The target was the DUF6878 domain-containing protein from Rhodobacterales, possibly just one domain of it: MTNPQIDYAALAAEWRAERETSLKASREALVAQLRTLGISEVTAEYEGYGDSGNVEDVTVQPVEVKLPEALATEVGDFAWSLAYHHHPGFENNEGGYGTLTWDIAADSITLDHADRFVDCSHSYDEGL

The starting binder was a nanobody (VHH): QVQLVESGGGLVQAGGSLRLSCAASGYIRGIPFAGWFRQAPGKEREGVAAMIVLSDRALYADSVKGRFTISRDKGKNTVYLQMDSLKPEDTATYYCAAFREDLGGRLVAQWGQGTQVTVSS

Folding the sequences together gives this model.
Amino acid sequence: MTNPQIDYAALAAEWRAERETSLKASREALVAQLRTLGISEVTAEYEGYGDSGNVEDVTVQPVEVKLPEALATEVGDFAWSLAYHHHPGFENNEGGYGTLTWDIAADSITLDHADRFVDCSHSYDEGL
Amino acid sequence: QVQLVESGGGLVQAGGSLRLSCAASGYIRGIPFAGWFRQAPGKEREGVAAMIVLSDRALYADSVKGRFTISRDKGKNTVYLQMDSLKPEDTATYYCAAFREDLGGRLVAQWGQGTQVTVSS
Repeated sequence: MTNPQIDYAALAAEWRAERETSLKASREALVAQLRTLGISEVTAEYEGYGDSGNVEDVTVQPVEVKLPEALATEVGDFAWSLAYHHHPGFENNEGGYGTLTWDIAADSITLDHADRFVDCSHSYDEGL
Repeated sequence: QVQLVESGGGLVQAGGSLRLSCAASGYIRGIPFAGWFRQAPGKEREGVAAMIVLSDRALYADSVKGRFTISRDKGKNTVYLQMDSLKPEDTATYYCAAFREDLGGRLVAQWGQGTQVTVSS
């Protein structure tokens, strides 16, 4: 008796759509909170390697504004999720890193992202 | 890397129940969904149940609908497969899987070691 297989391609597409929706909702909520605090710019640095990763530094402009720890964590999680959305699996193998810069007034984000790779240098020796 | 450990397999009579567990540890960020697969001797491995981790939305193979339930415990990073009304045809090695994306956006599964379920008449 033949059983239908689960359609994993369809499941993955559904998951990606959910991720996109979640990112949009998080962005809207975060920008509102950051504006309330008078923040004009957020910078988050991230790095992935060996199937692992972290967001190290979340900083803001003006530098005098203290970002509550809980909100800094939410911004870091958002930065990672957005980077992953645009660069799936960047943390694998040699990894990658980047900087998210968020203009809060304009609600404009840039990712300056780098993927690492291994290259080879060739040599040829004769008369040994 | 995520590590998966299955438990709960065993020998059970037809009509009985078992609950399989799959505990996850290590790197779990960005894992889109988890699932249960099974493989009987001489057969190809087949998907049994799958769940989108964030939303807990579940899907099942037709052969197990109404008898098997996938669920999870968010606090323990554990996924379960409740197996009721078991039949001899359900005899197989059951594998837990976690799926993630690679650099090319393709889904890659990580597998547990498997747990044996034997259903006798």

Residues are numbered sequentially along each chain, not by an antibody scheme. All structures and outcomes were computed rather than measured, with each effect judged by comparing predicted interfaces.

The site had two broad parts. One was a target helix offering nonpolar Y8, L11, A12 and W15 beside charged E14, R16, E18 and R19. The other combined the target's helical D77, W80 and Y84 with loops around D51 and P88. Of the binder's three variable loops, CDR2 lay against the first helix, while CDR1 and CDR3 reached both parts.

## Candidate 1

With L59Y, G105Y and L107Y, predicted binding to the target stayed about the same. In CDR2, Y59 kept its contact with target L11 and added A10. In CDR3, neither tyrosine settled against the target, so a backbone hydrogen bond to target R16 and packing on A12 disappeared. The whole binder also shifted, making individual effects hard to separate. The starting design was retained.

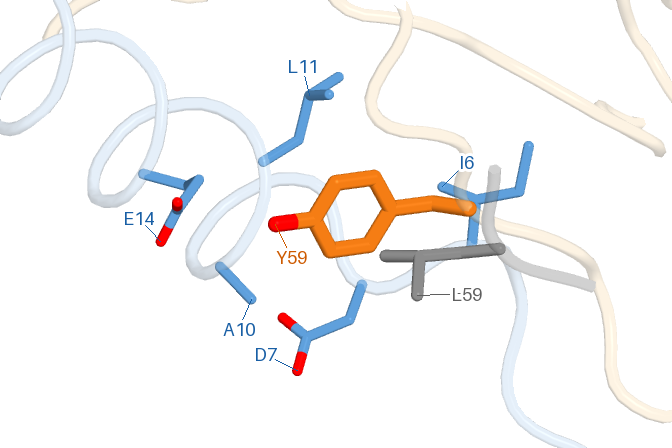
L59Y is shown near target A10 and L11, with the old side chain gray, the new one orange and target residues blue. Here and below, any dashes link polar atoms that lie close in one sampled model; the description keeps to bonds found in a majority of the models.

## Candidate 2

Y27W, E101K and L103I were a predicted step back from the starting design. In CDR3, E101 had formed salt bridges with target R16 and R19, so a lysine there plausibly met repulsion. The variant could not be placed reliably, however, and the other swaps may also have contributed.

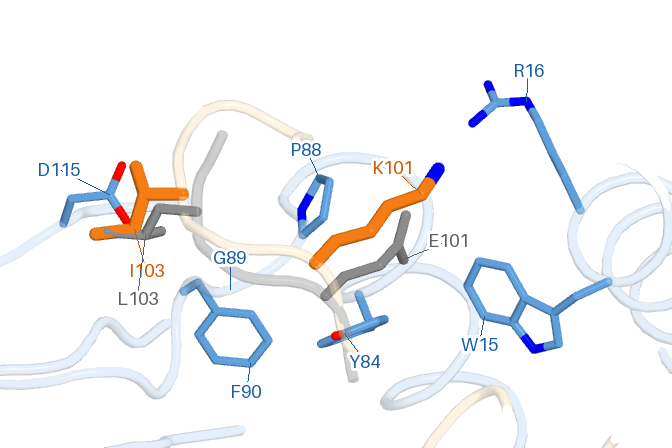
E101K and L103I are shown with target R16, Y84, G89 and F90.

## Candidate 3

The swaps were S55Y, E101F and L107Q, and the binder's modelled hold was looser. No dependable pose emerged. Phenylalanine could not have replaced the salt bridges of binder E101, while the other swaps put a hydrogen bond to target E18 and packing on target A12 at risk. None was kept.

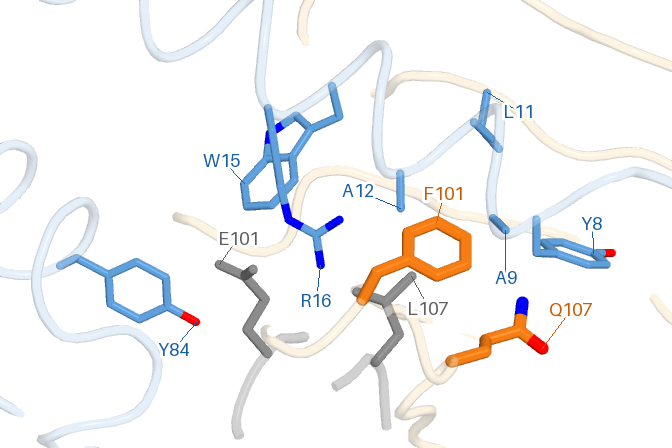
E101F and L107Q, laid onto the earlier design's pose, appear near target A12, W15 and R16.

## Candidate 4

I'd call P32K, L59I and R100K neutral for predicted binding. Binder K32 still lay against target W15 and added Y84, binder I59 touched target I6 as well as L11, and binder K100 preserved the salt bridge to target D51. Elsewhere, binder L103 left target G89 and F90. Gains and losses may have cancelled, and the starting design stayed.

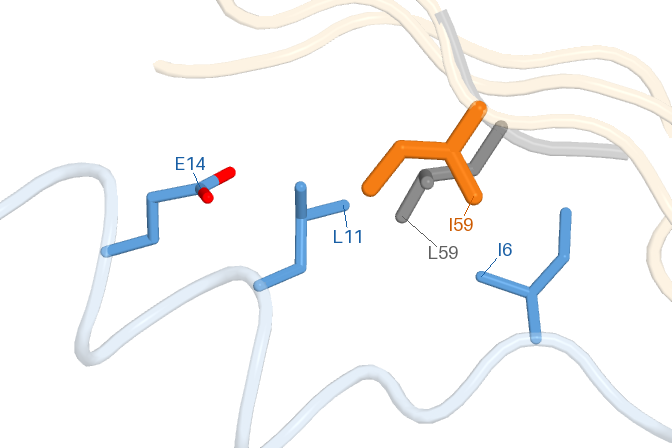
L59I is shown beside target I6, L11 and E14.

## Candidate 5

For the G30D and P32A variant, predicted binding improved greatly. In CDR1, G30 had only grazed target W15 and Y84, whereas aspartate hydrogen-bonded to target W80 and rested against Y84. A carboxylate is a natural acceptor for tryptophan's ring NH. Binder A32 kept the contact with target W15, and removing proline may have let the loop settle differently.

Binder R29 also gained a hydrogen bond to target N54, although some contacts lapsed, including the salt bridge from binder R100 to target D51. Neither swap was tested alone, and both were carried forward in the best design so far.

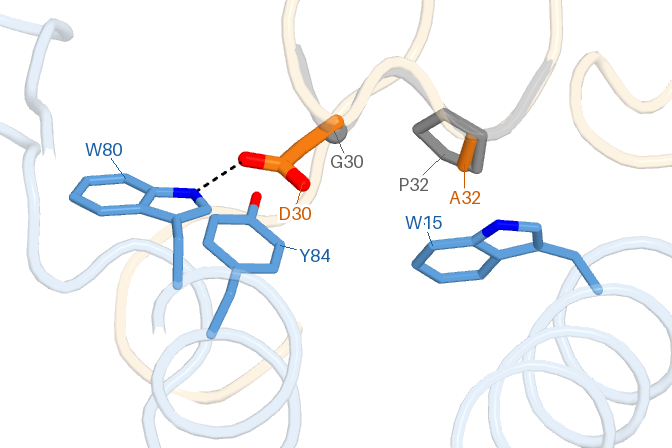
G30D and P32A are shown with target W15, W80 and Y84.

## Candidate 6

D102S, G105W and L107F brought no real predicted change from the best design so far. In CDR3, S102 hydrogen-bonded to target N92, W105 lay against target H86 and P88, and F107 extended from target A12 to W15 and R16. The richer contacts did not explain the flat result, and the swaps were left behind.

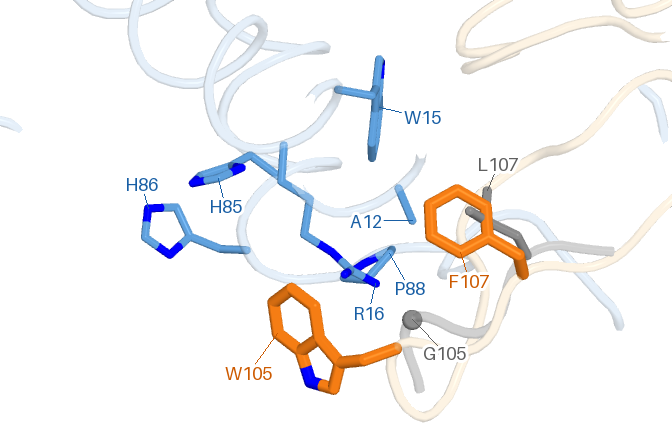
L107F and G105W appear near target A12, W15, R16, H86 and P88.

## Candidate 7

Under Y27M, R100N and E101R, the computed hold on the target loosened. Binder R101 still touched target W15 and P88 but lost both salt bridges and the backbone hydrogen bond to target Y84. Putting a positive charge near target R16 and R19 was a likely cause, though not an isolated one. Binder M27 kept its predecessor's contacts, and N100 gave up only marginal ones.

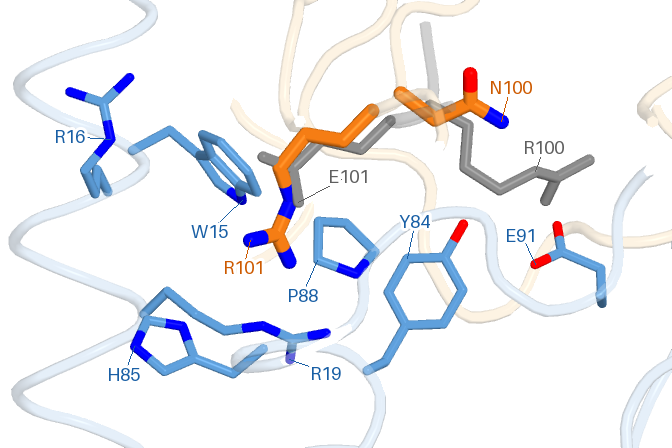
E101R and R100N are shown with target R16, R19, Y84 and E91.

## Candidate 8

I'd count A32V with R57L as a loser for predicted binding. In CDR2, leucine still touched target E14 but could not form arginine's salt bridge. In CDR1, V32 stayed on target W15, while D30 came close to the similarly charged target E91. Either the lost attraction or the new repulsion could have mattered.

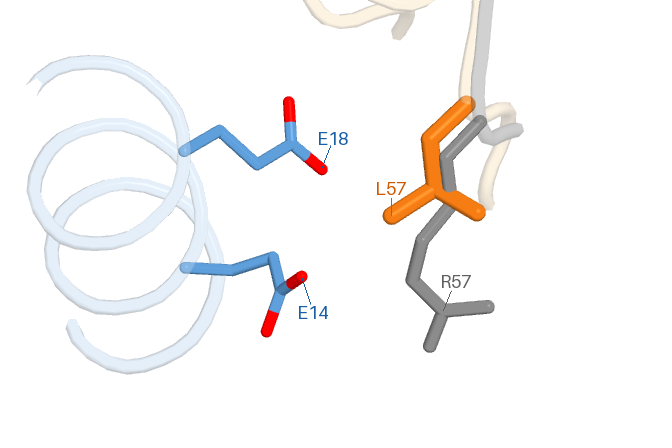
R57L is shown beside target E14 and E18.

## Candidate 9

With I52W and L54F, predicted binding deteriorated sharply. In CDR2, I52 had nestled among target L11, E14, W15 and E18, and L54 had leaned on target E18. Two aromatic side chains may have been too bulky against this helix, but there was no trustworthy pose to confirm it.

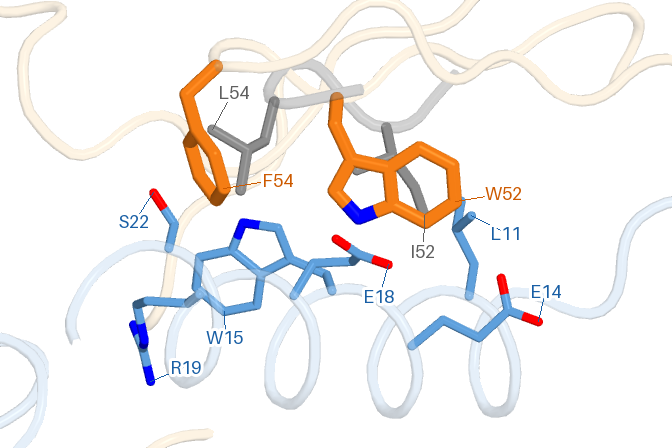
I52W and L54F appear with target L11, E14, W15, E18 and R19.

## Candidate 10

F33I, L103R and R106E were a predicted improvement on the best design so far. In CDR3, L103 had touched only target G89. Arginine lay along target G89 and F90, hydrogen-bonded to the backbone of F90, N92 and G95, and formed a salt bridge with D115. Its long stem and positive, donor-rich tip seemed well suited to a loop offering backbone oxygens near an acid.

Binder I33 kept target L11 but gave up Y8 and A12, while position 106 had no stable partner before or after. The contacts pointed to R103 without isolating its effect, and all three swaps were carried forward.

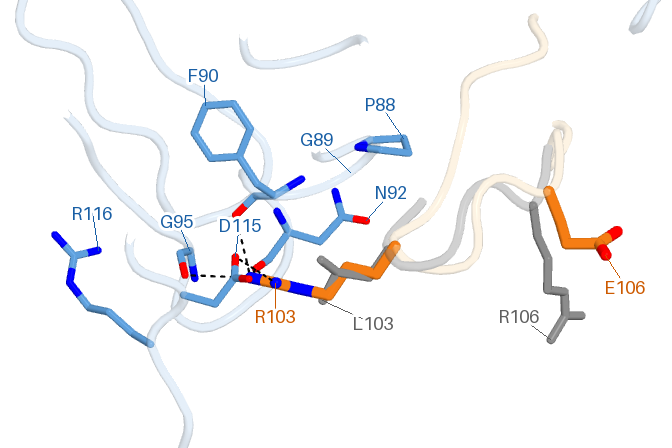
L103R and R106E are shown with target G89, F90, N92, G95 and D115.

## Candidate 11

The swaps R57K, A58T and F99W left the modelled hold neither tighter nor looser. Binder K57 preserved the salt bridge to target E14, and binder W99 remained an aromatic partner for target Y8. Binder position 58 made no lasting contact either way. Similar chemistry apparently did the same job, and the swaps were not adopted.

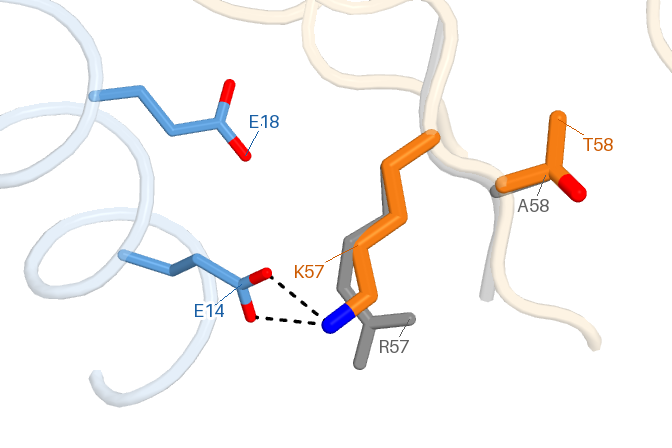
R57K and A58T appear with target E14 and E18.

## Candidate 12

I'd call R29Y with F99L a loss for predicted binding. In CDR1, R29 had hydrogen-bonded to target N54, formed a salt bridge with D77 and rested on W80. Tyrosine maintained none of this. Since binder L99 still touched target Y8, losing the arginine was the likelier cause.

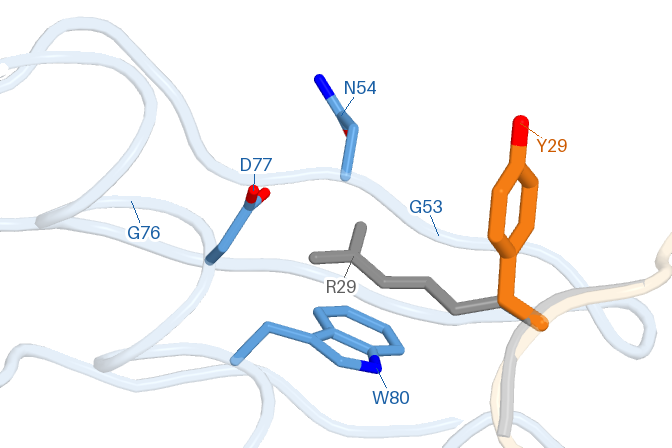
R29Y is shown with target N54, D77 and W80.

## Candidate 13

For R57K and F99W, binding was predicted to remain about unchanged. Contacts with target E14 and Y8 again survived, although binder A50 slipped off target I6. The match with candidate 11 suggested that A58T had mattered little there. The best design so far remained candidate 10.

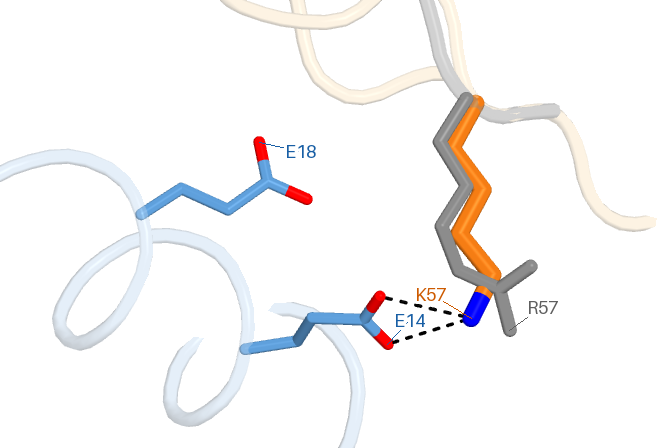
R57K is shown beside target E14 and E18.

## Candidate 14

I52L, D102W and L107Q were a computed regression from the best design so far. Leucine, branched differently from isoleucine, no longer reached target E18. Polar Q107 in CDR3 kept target A12 but lost W15, while binder W102 settled against target N92. Poorer packing along the target helix may have outweighed the additions.

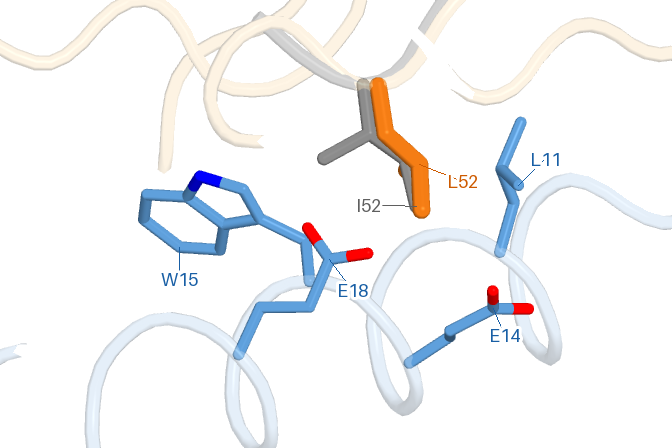
I52L appears among target L11, E14, W15 and E18.

## Candidate 15

The swaps were D30I, E101G and R103K, and the expected hold was looser. Binder I30 could not hydrogen-bond to target W80, and binder G101 retained only its backbone bond to target Y84. Binder K103 still bonded to the target backbone, at G95 and R116, but missed the salt bridge to D115. Each swap removed a polar interaction, so none could be blamed alone.

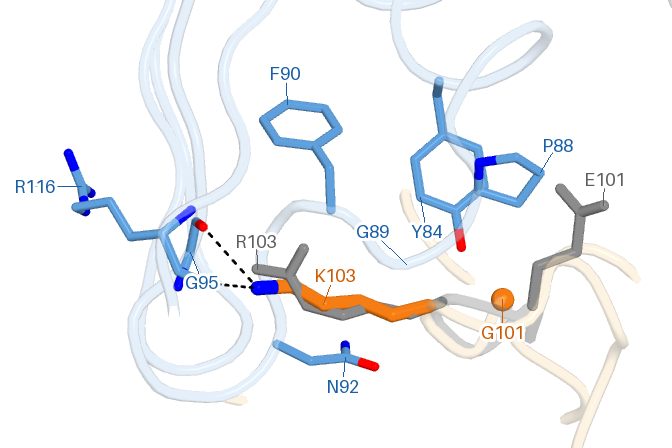
R103K and E101G are shown with target Y84, F90, G95 and R116.

## Candidate 16

I'd rate R29Y, I33Q and R103Q a losing combination for predicted binding. Binder Y29 merely brushed target D51 and E91, while binder Q33 stayed on target L11. Shorter, uncharged Q103 in CDR3 engaged only target G89. New salt bridges from binder R100 to target D51 and E91 apparently could not make up for the two missing arginines.

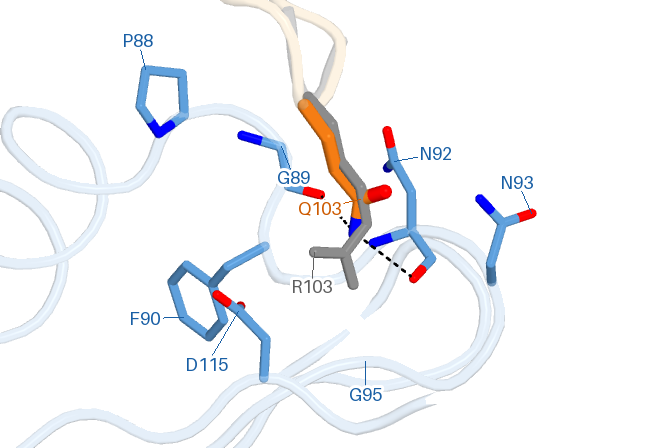
R103Q appears with target G89, F90, N92 and D115.

## Candidate 17

With Y27S and A32W, modelled binding deteriorated greatly. Binder S27 hydrogen-bonded to target S52 and the backbone of D51 but left E91, and binder W32 added packing and a hydrogen bond with target Y84. As in candidate 8, binder D30 approached target E91, hinting at an unfavorable CDR1 adjustment. The contacts did not explain the size of the drop.

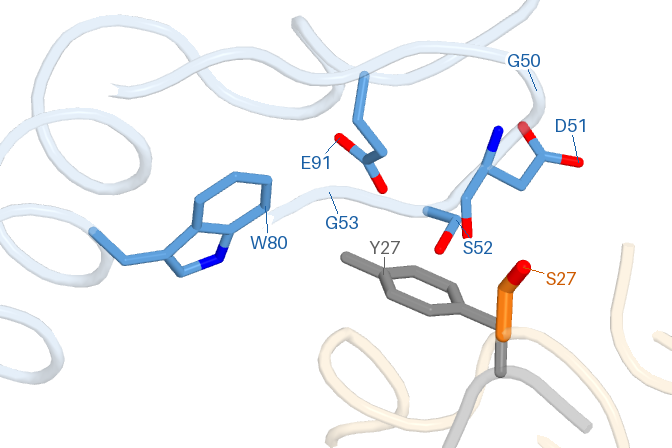
Y27S is shown with target D51, S52 and E91.

## Candidate 18

D102N, R103L and L107K marked a large predicted regression from the best design so far. Binder N102 touched target G89, but L103 and K107 found no stable partners. Binder E101 and G105 also lost their backbone hydrogen bonds to target Y84 and R16, respectively, suggesting that much of CDR3 had been disturbed.

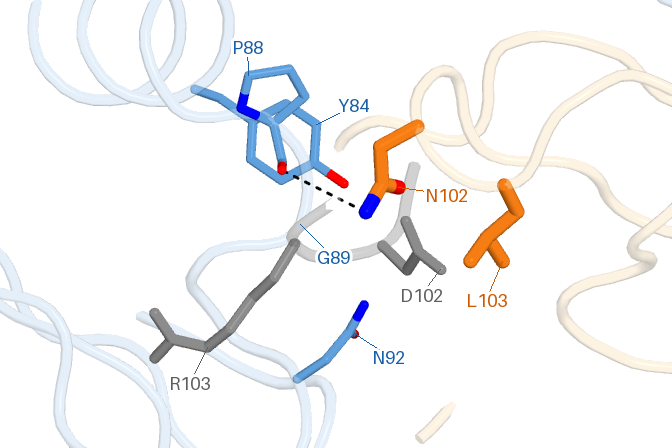
R103L and D102N appear near target P88, G89 and N92, with the old binder laid onto the new pose.

## The resulting design

The overall best was candidate 10, carrying G30D, P32A, F33I, L103R and R106E: QVQLVESGGGLVQAGGSLRLSCAASGYIRDIAIAGWFRQAPGKEREGVAAMIVLSDRALYADSVKGRFTISRDKGKNTVYLQMDSLKPEDTATYYCAAFREDRGGELVAQWGQGTQVTVSS

Its predicted binding was far better than that of the starting design, with moderate confidence in the modelled interface.

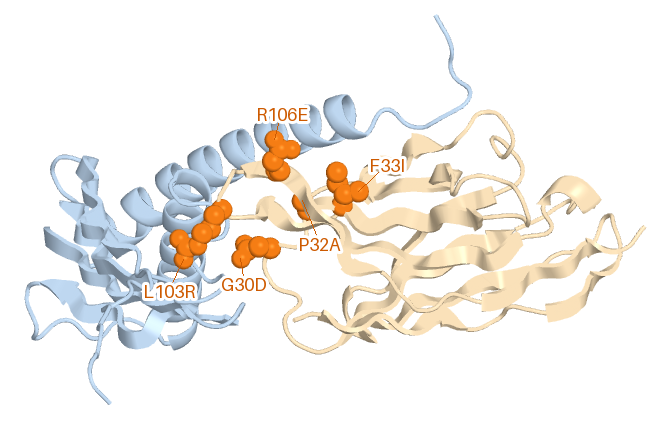
The whole final complex shows the target in pale blue, the binder in pale orange and side chains that differ from the start as orange spheres.

The predictions favored a binder with well-matched polar side chains around a compact nonpolar patch, though swaps always came in groups and individual roles remained inferences. In CDR3, they favored glutamate at 101 facing target R16 and R19, and arginine at 103 reaching the target's loop backbone and D115. In CDR1, they favored arginine at 29 for target N54, D77 and W80, and aspartate at 30 for target W80, accompanied by alanine at 32.

Along the target's first helix, the preferred binder residues were isoleucine at 52, either arginine or lysine at 57 opposite target E14, and a nonpolar side chain at 107 near target A12 and W15. Binder positions 59, 99 and 105 tolerated larger aromatics without a clear benefit, so extra contact alone was a poor guide.

The predictions argued against removing or reversing the binder's charge at 101, replacing its arginines at 29 and 103, crowding 52 and 54 with aromatics, or putting glutamine or lysine at 107. Valine and tryptophan at 32 also appeared in poorer designs, although lysine had been tolerated there before D30 arrived, so the preference for alanine may have depended on the rest of that loop.